Designing a nanobody against a bacterial KaiC-like domain-containing protein

The target was a bacterial KaiC-like domain-containing protein, possibly a single domain of it, with this sequence: MNNINEKLAQMSGGEVIAIDVPADGIMRANVEIIKNLHAQGYVGVYIALSKNYQELAQIFDYAGIDKTKLYIVDGISNVYGSALSKLPNVKYVDSPSAIKTIDGAVKDFLDTIQGDKKFVLLDSATVLLLYNSFEQVVSLCGMLSERAKKDRSVCIIMSLFLGVPNKKMSEGLVAVVDEFVSFS

The starting nanobody was: QVQLVESGGGLVQAGGSLRLSCAASGFTVRIAANHWYRQAPGKEREWVAAIYADGGRTHYADSVKGRFTISRDNAKNTVYLQMNSLKPEDTAVYYCNVLRLTPSGLIEYYWGQGTQVTVSA

This is the structural model for those sequences.
Amino acid sequence: MNNINEKLAQMSGGEVIAIDVPADGIMRANVEIIKNLHAQGYVGVYIALSKNYQELAQIFDYAGIDKTKLYIVDGISNVYGSALSKLPNVKYVDSPSAIKTIDGAVKDFLDTIQGDKKFVLLDSATVLLLYNSFEQVVSLCGMLSERAKKDRSVCIIMSLFLGVPNKKMSEGLVAVVDEFVSFS
Amino acid sequence: QVQLVESGGGLVQAGGSLRLSCAASGFTVRIAANHWYRQAPGKEREWVAAIYADGGRTHYADSVKGRFTISRDNAKNTVYLQMNSLKPEDTAVYYCNVLRLTPSGLIEYYWGQGTQVTVSA
């Protein structure tokens, strides 16, 4: 926790960071990350794969998060058959398995954000494993990482729980992230 | 308590078919990633097939694609592996494997005890 706040404070653009979080702490960590980056003047794209926009909006309101500084790629509402809100800051994709469509929606929102302080928060790489092969998860993470490499105004934050041992995923993620940070 | 019990293995001649079952208890297979793995004597365990949580999207190892079909029966809480056109190199112990997210948000990873498949020339 303290290490992540220090790392976030040191960000200057283009970083790709994986954050290892206990599974029951992922949402608390994501809220803290958003609040920290908003305080630094970042505007974000949140890739929502475990909770849909309706659930997230309630959490963000309770936490005092300014939703005008956050765009949502909702990858789970269609899987559950949930009612979809037609909002300009929310895009819906068919499922967490639609990795190219997720990346495309992220690009569209990043192009909308004005300024040079942008972030993408993937919630979470671990939930992707319920819907994708290990190679497909690494592929999406790689596509997001390439965005930060090509546009230094963009930082990528990936939350995950490494408690599930998978050597191929760990090795693949080492190749695409700049740093792993533990959050406790 | 989570349990995975494989069944349906046996001895079959090359070109034959078998259907493996993985009966799950203690969780719902619909919301999990379900896999089959196999291990031949003296070899590392290799991935065979997966059926994912998003309405049954499937994925196969190249060595079995077109011959094996993974499926899920949510009413019986059971995952199947239909194995057609069997070859001697398919001989192995077959394991079902589950990755799931608990209601409390924990990721858990379980193995069955395995079922033997033997394909004679």
């Amino acid at each position: 926790m303290n290490n992540i706040n220090e790392k976030l404070a040191q960000m200057s653009g283009g970083e790709v960071i994986a954050i290892d979080v206990p599974a029951d702490g992922i949402m608390r960590a994501n809220v803290e990350i958003i609040k920290n980056l908003h305080a630094q003047g970042y505007v974000g794209v949140y890739i929502a794969l475990s909770k849909n926009y309706q659930e997230l909006a309630q959490i963000f309101d309770y936490a005092g998060i300014d939703k005008t500084k956050l765009y949502i790629v909702d990858g789970i509402s269609n899987v559950y058959g949930s009612a979809l809100s037609k909002l300009p800051n929310v895009k819906y994709v068919d499922s967490p398995s639609a990795i190219k469509t997720i990346d495309g929606a992220v690009k569209d929102f990043l192009d909308t954000i004005q300024g040079d302080k942008k972030f993408v928060l993937l919630d979470s790489a671990t939930v992707l494993l319920l819907y994708n092969s290990f190679e497909q998860v690494v592929s999406l993470c790689g596509m997001l990482s390439e965005r930060a490499k090509k546009d230094r105004s963009v930082c990528i934050i990936m939350s995950l729980f490494l408690g599930v041992p998978n050597k191929k995923m760990s090795e693949g993620l080492v190749a695409v992230v700049d740093e792993f940070v533990s959050f406790s | 308590q989570v349990q995975l019990v494989e069944s349906g293995g046996g001895l079959v001649q090359a070109g034959g078919s078998l259907r493996l079952s993985c009966a799950a208890s203690g969780f719902t297979v619909r919301i999990a990633a379900n896999h089959w793995y196999r291990q031949a004597p003296g070899k590392e365990r290799e991935w065979v097939a997966a059926i994912y949580a998003d309405g049954g999207r499937t994925h196969y190892a190249d060595s079995v694609k077109g011959r094996f079909t993974i499926s899920r029966d949510n009413a019986k809480n059971t995952v199947y592996l239909q194995m057609n056109s069997l070859k001697p190199e398919d001989t192995a112990v077959y394991y079902c494997n589950v990755l799931r997210l608990t209601p409390s948000g924990l990721i858990e990873y379980y193995w069955g005890q395995g079922t033997q498949v033997t394909v004679s020339a």

The site on the target centred on a largely hydrophobic helical stretch, T126 to Y131. Around it lay V79 and Y80, the strand residue F161, and loops bearing K51, S97, N132 and V164. Numbering ran sequentially along each chain, without an antibody scheme.

All structures and binding effects here were predicted, and none was measured. Each variant was compared with the parent sequence, the best design up to that point.

1. The first variant combined D54W in CDR2 with S104H in CDR3. D54 had hydrogen-bonded to target S95 and S97 and rested against Y131, while S104 had no stable partner. Predicted binding was essentially unchanged, and neither replacement was kept. W54 met target V79, Y80 and Y131, hydrogen-bonding to the last, which perhaps offset the lost serine bonds.

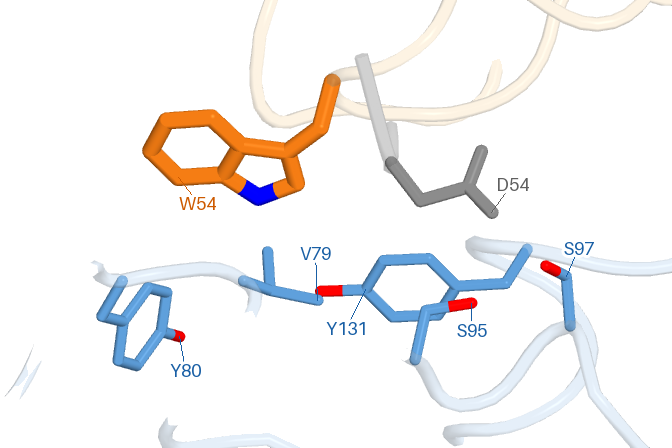
D54W is shown with the old side chain gray, the new one orange, and target V79, Y80, S95, S97 and Y131 blue. In every panel, a dashed line is a polar contact in that particular model; the text counts only contacts that most of the models share.

2. L99Y and I107M altered CDR3, where L99 had touched target L129 and L130, and I107 target T126 and F161. The variant scored level with the parent sequence, which stayed. Y99 shifted to target V164 while M107 added L130 and V164, so one side chain may have covered for the other.

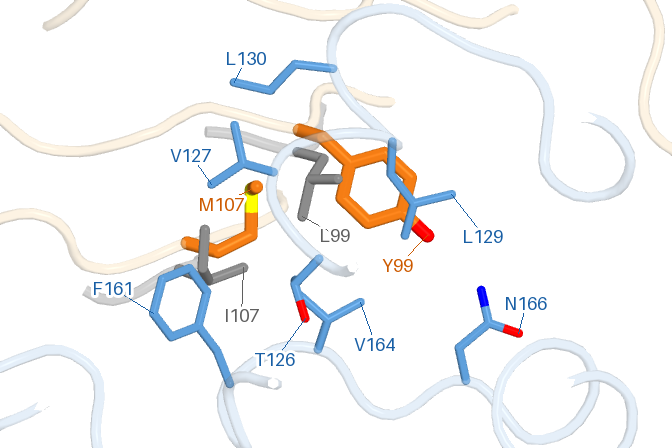
I107M and L99Y are shown with target T126, L129, L130, F161 and V164.

3. G105L replaced a CDR3 glycine with no lasting contact, and Y109T a tyrosine lying against target V164. The pair was predicted to bind worse and was dropped. L105 reached target K51, whereas T109 found no steady partner. Losing either the glycine's flexibility or the tyrosine's contact could have been responsible.

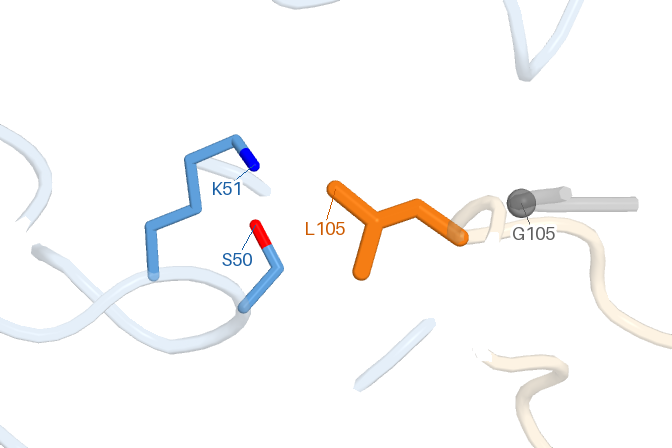
G105L is shown with target S50 and K51.

4. Next came G55D, at a CDR2 position without a steady contact, and I107V, beside target T126 and F161. The modelled interface improved, and this became the parent sequence. V107 kept both partners, and D55 grazed target S97. Binder D54 lost its bond to S97 but met target V79, binder A53 settled against L130, and binder R57 gained a hydrogen bond to N132. The benefit may have come from this adjustment of CDR2, although neither replacement was tested alone.

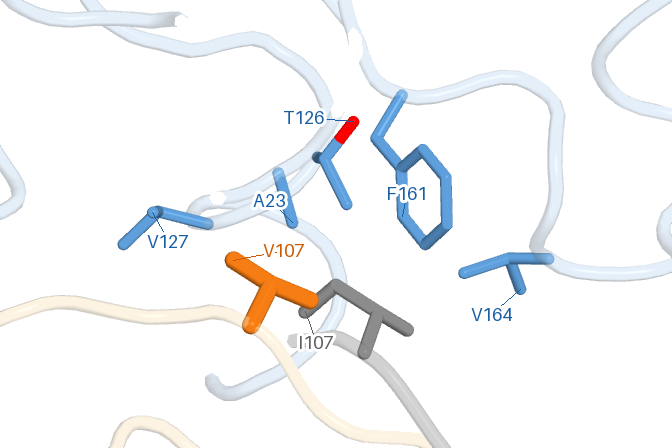
I107V is shown with target T126, V127 and F161.

5. A53L was paired with L101I. A53 had nestled against target L130 and Y131, sharing a backbone hydrogen bond with L130, while L101 skimmed target S50, V127 and L130. The predicted loss was large, and the variant was discarded. The nanobody could not be placed reliably, so no contacts were available to explain why.

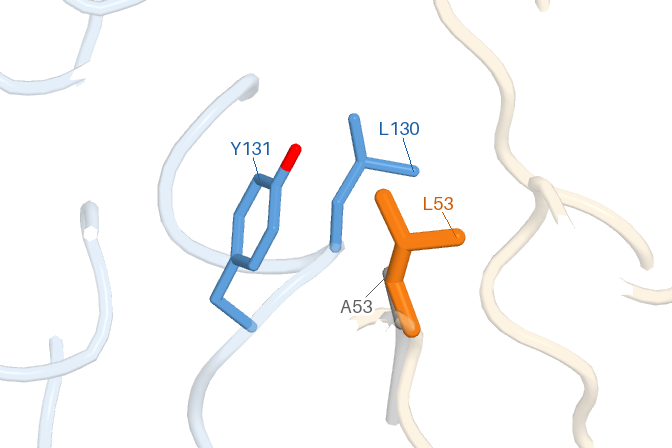
A53L is shown with target L130 and Y131.

6. Y52G and Y109V replaced two tyrosines, the first spanning target L130 to S133 and the second touching target V164 and P165. This variant scored below the parent sequence. G52 only brushed target L130, although V109 still found F161, G163 and V164. Removing the broad ring from CDR2 was the likelier cost.

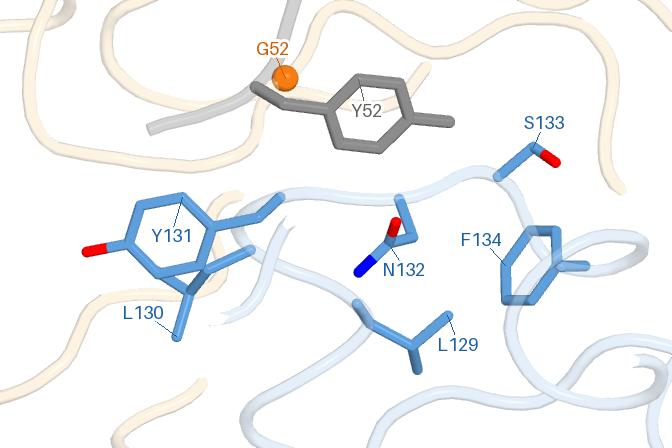
Y52G is shown with target L130, Y131, N132 and S133.

7. A32V changed a CDR1 alanine in slight contact with target L130, and Y109M the tyrosine beside target V164 and P165. The modelled interface deteriorated sharply, and the parent sequence stood. No dependable arrangement of the complex emerged, leaving the cause open.

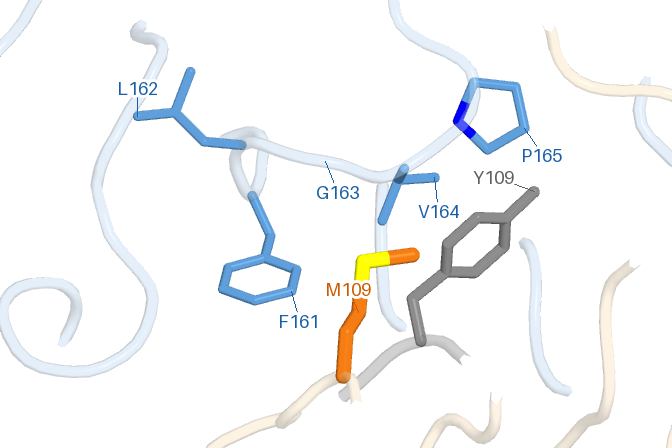
Y109M is shown with target F161, V164 and P165.

8. R57P came with L99K. R57 had hydrogen-bonded to target N132, Q136 and the Y131 backbone, and L99 had leaned on target L129 and L130. The predicted effect was strongly negative, and both were rejected. With no trustworthy structure, one could only suspect that proline distorted CDR2 or that lysine's charge suited the leucines poorly.

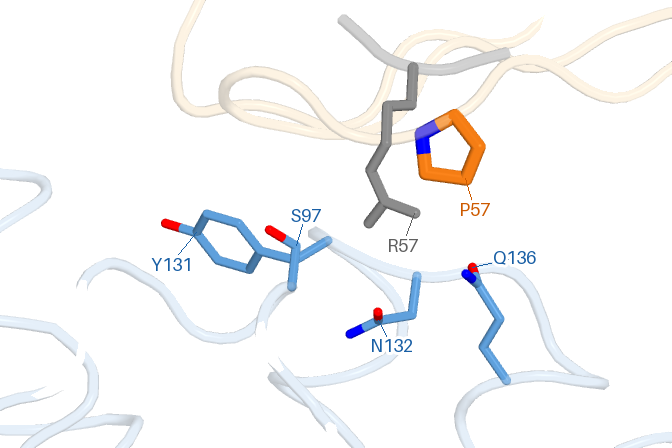
R57P is shown with target Y131, N132 and Q136.

9. L106I and V107L altered CDR3 neighbours, the first touching target D24 and the second target T126 and F161. Predicted binding hardly moved, and the parent sequence remained. I106 grazed target A23, while L107 kept its partners and added V127. This patch apparently accepted several aliphatic shapes.

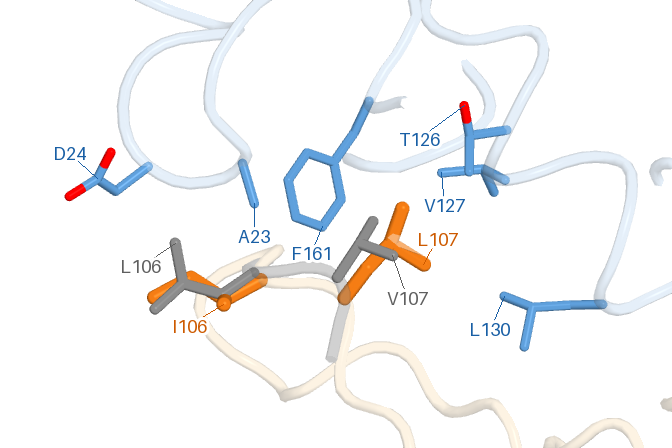
V107L and L106I are shown with target A23, D24, T126, V127 and F161.

10. Y52N and L99S put small polar residues where Y52 had covered target L130 to S133 and L99 had met target L129 and L130. The result was a predicted loss, and neither was retained. N52 touched target Y131 and N132 and bonded to the Y131 backbone, while S99 kept only L130. The new hydrogen bond probably could not repay the lost nonpolar surface.

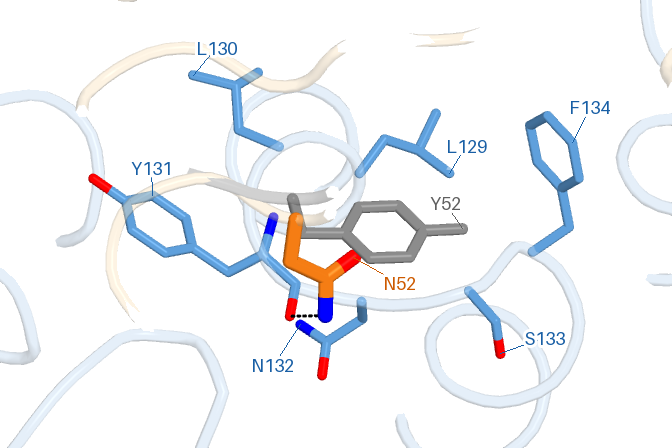
Y52N is shown with target L130, Y131, N132 and S133.

11. Y52T, at the tyrosine along target L130 to S133, was combined with G105D, at a glycine just within reach of target K51. The variant scored far below the parent sequence. Its placement was too uncertain to show whether the aspartate paired with that lysine, or to explain the result.

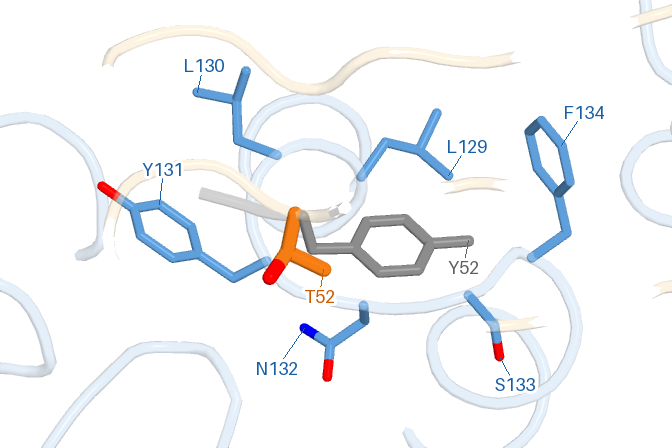
Y52T is shown with target residues L129 to F134.

12. Y52T was then paired with A32M. Y52 had lain along target L130 to S133, and A32 had brushed L130. The predicted effect was negative, and the pair was set aside. M32 remained marginal, T52 reached only target Y131 and N132, and binder R57 lost its bond to N132. Threonine seemed too short to stand in for the ring.

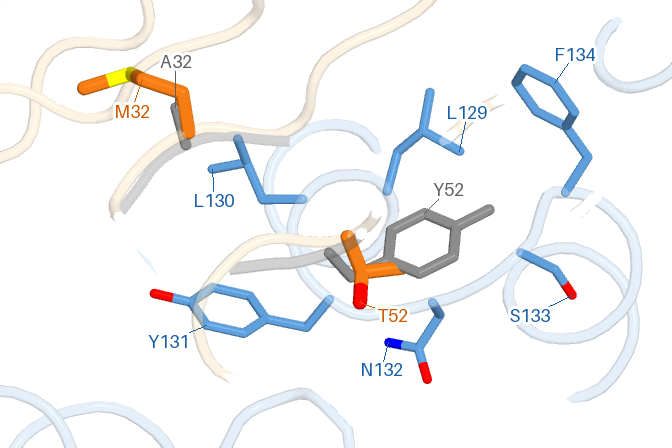
Y52T and A32M are shown with target L130, Y131, N132 and S133.

13. R57L replaced the arginine bonded to target Y131, N132 and Q136, and L99N the leucine against target L129 and L130. The variant was predicted to bind about as well and was not adopted. Both new residues made only glancing contact, but binder R30 bonded to the target V79 backbone and binder I31 met target Y80. CDR1 may thus have compensated.

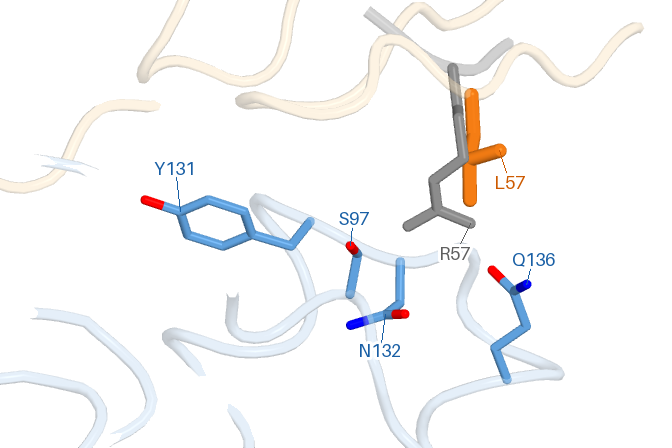
R57L is shown with target Y131, N132 and Q136.

14. Y52T and D55L both fell in CDR2, where Y52 had spanned target L130 to S133 and D55 had skimmed target S97. The modelled interface deteriorated, so the parent sequence stayed. L55 still only skimmed S97, T52 lost target L130 and S133, and binder R57 lost its bonds to Y131 and N132. The missing ring was again the likely cause.

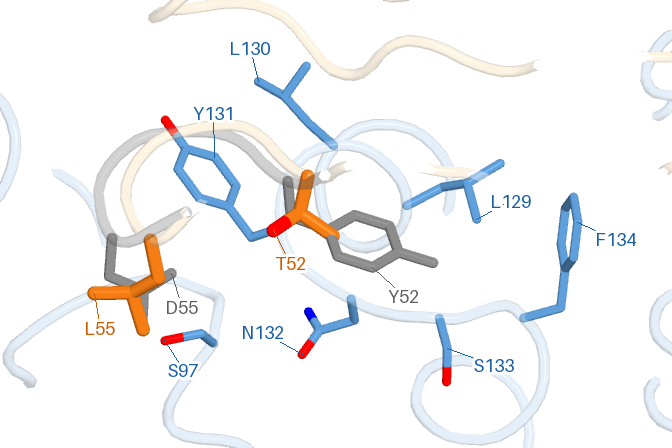
Y52T and D55L are shown with target S97 and L130 to S133.

15. A53K and R57K placed lysines where A53 had sat against target L130 and Y131 and R57 had bonded to target Y131, N132 and Q136. This variant was predicted to bind worse and was dropped. K53 kept the alanine's contacts and added hydrogen bonds to target Y80 and Y131, while K57 switched to target S97. The contacts gave no clear explanation, though partly burying a charge at 53 may have been costly.

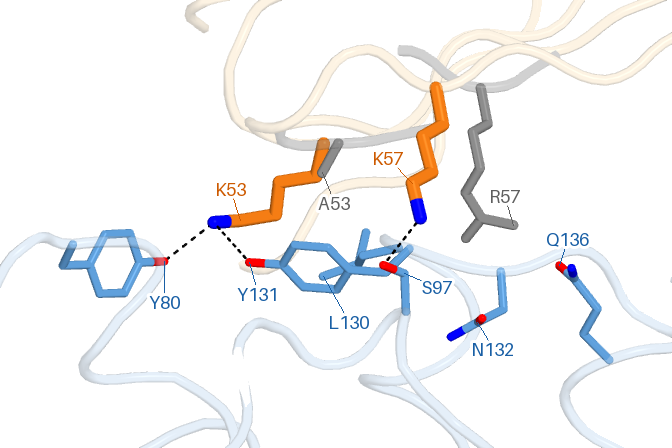
A53K and R57K are shown with target Y80, S97, L130, Y131, N132 and Q136.

16. R57T and Y109R replaced the arginine bonded to target Y131, N132 and Q136 and the tyrosine on target V164 and P165. The predicted effect was neutral, leaving the parent sequence in place. T57 had no stable partner, and R109 only grazed V164. Binder I31 gained target Y80 and binder V107 gained target V127 and L130, possibly balancing the losses.

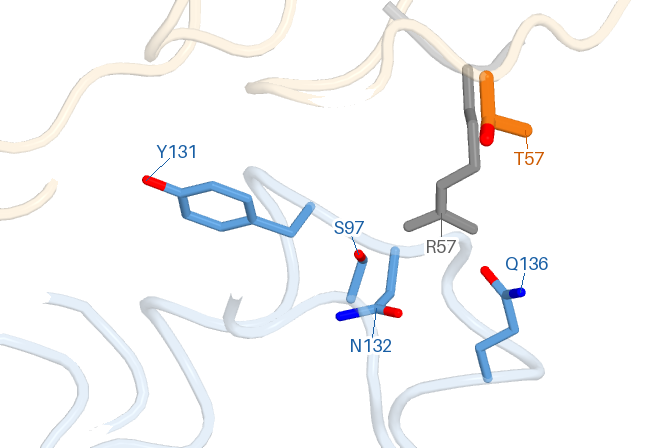
R57T is shown with target Y131, N132 and Q136.

17. R100Y and Y109E changed CDR3, where R100 had lightly touched target L130 and Y109 had rested on target V164 and P165. The result was a predicted gain, and both were kept. Neither new residue made more than slight contact. Elsewhere, binder R30, I31 and V107 gained target V79, Y80 and V127 respectively, while contacts with target L129 and D24 were lost. Similar shifts had accompanied neutral variants, so they did not fully explain the gain; altered loop shape or charge may have contributed.

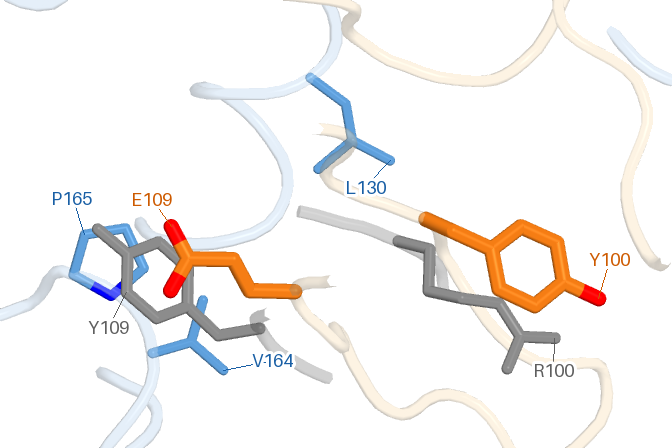
Y109E and R100Y are shown with target L130, V164 and P165.

The best design carried G55D, R100Y, I107V and Y109E. It was predicted to bind far better than the start, with moderate confidence in its modelled interface. Its sequence was: QVQLVESGGGLVQAGGSLRLSCAASGFTVRIAANHWYRQAPGKEREWVAAIYADDGRTHYADSVKGRFTISRDNAKNTVYLQMNSLKPEDTAVYYCNVLYLTPSGLVEEYWGQGTQVTVSA

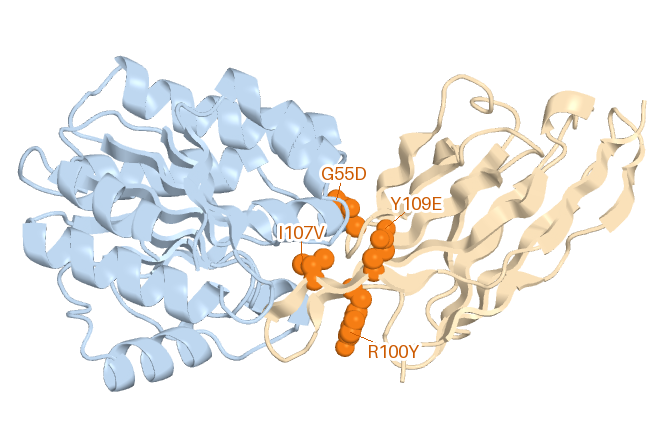
The final complex is shown with the target pale blue, the binder pale orange, and side chains that differ from the start as orange spheres.

Taken together, the predictions favored a binder that covered target L130 and Y131 with CDR2. They preferred a broad aromatic side chain at binder position 52 and a small one at 53, its backbone bonded to target L130. Beside these, the best design had binder D54 against target V79 and Y131 and binder D55 hydrogen-bonded to target S97, with CDR1 reaching target V79 and Y80. In CDR3, position 107 suited a nonpolar side chain such as valine against target T126 and F161. Binder positions 57, 99 and 109 could lose contacts without a predicted penalty in some pairings.

The predictions argued against shrinking binder Y52, enlarging A32, A53 or G105, and combining proline at 57 with lysine at 99. Because every replacement came with another, these preferences remained inferences from pairs.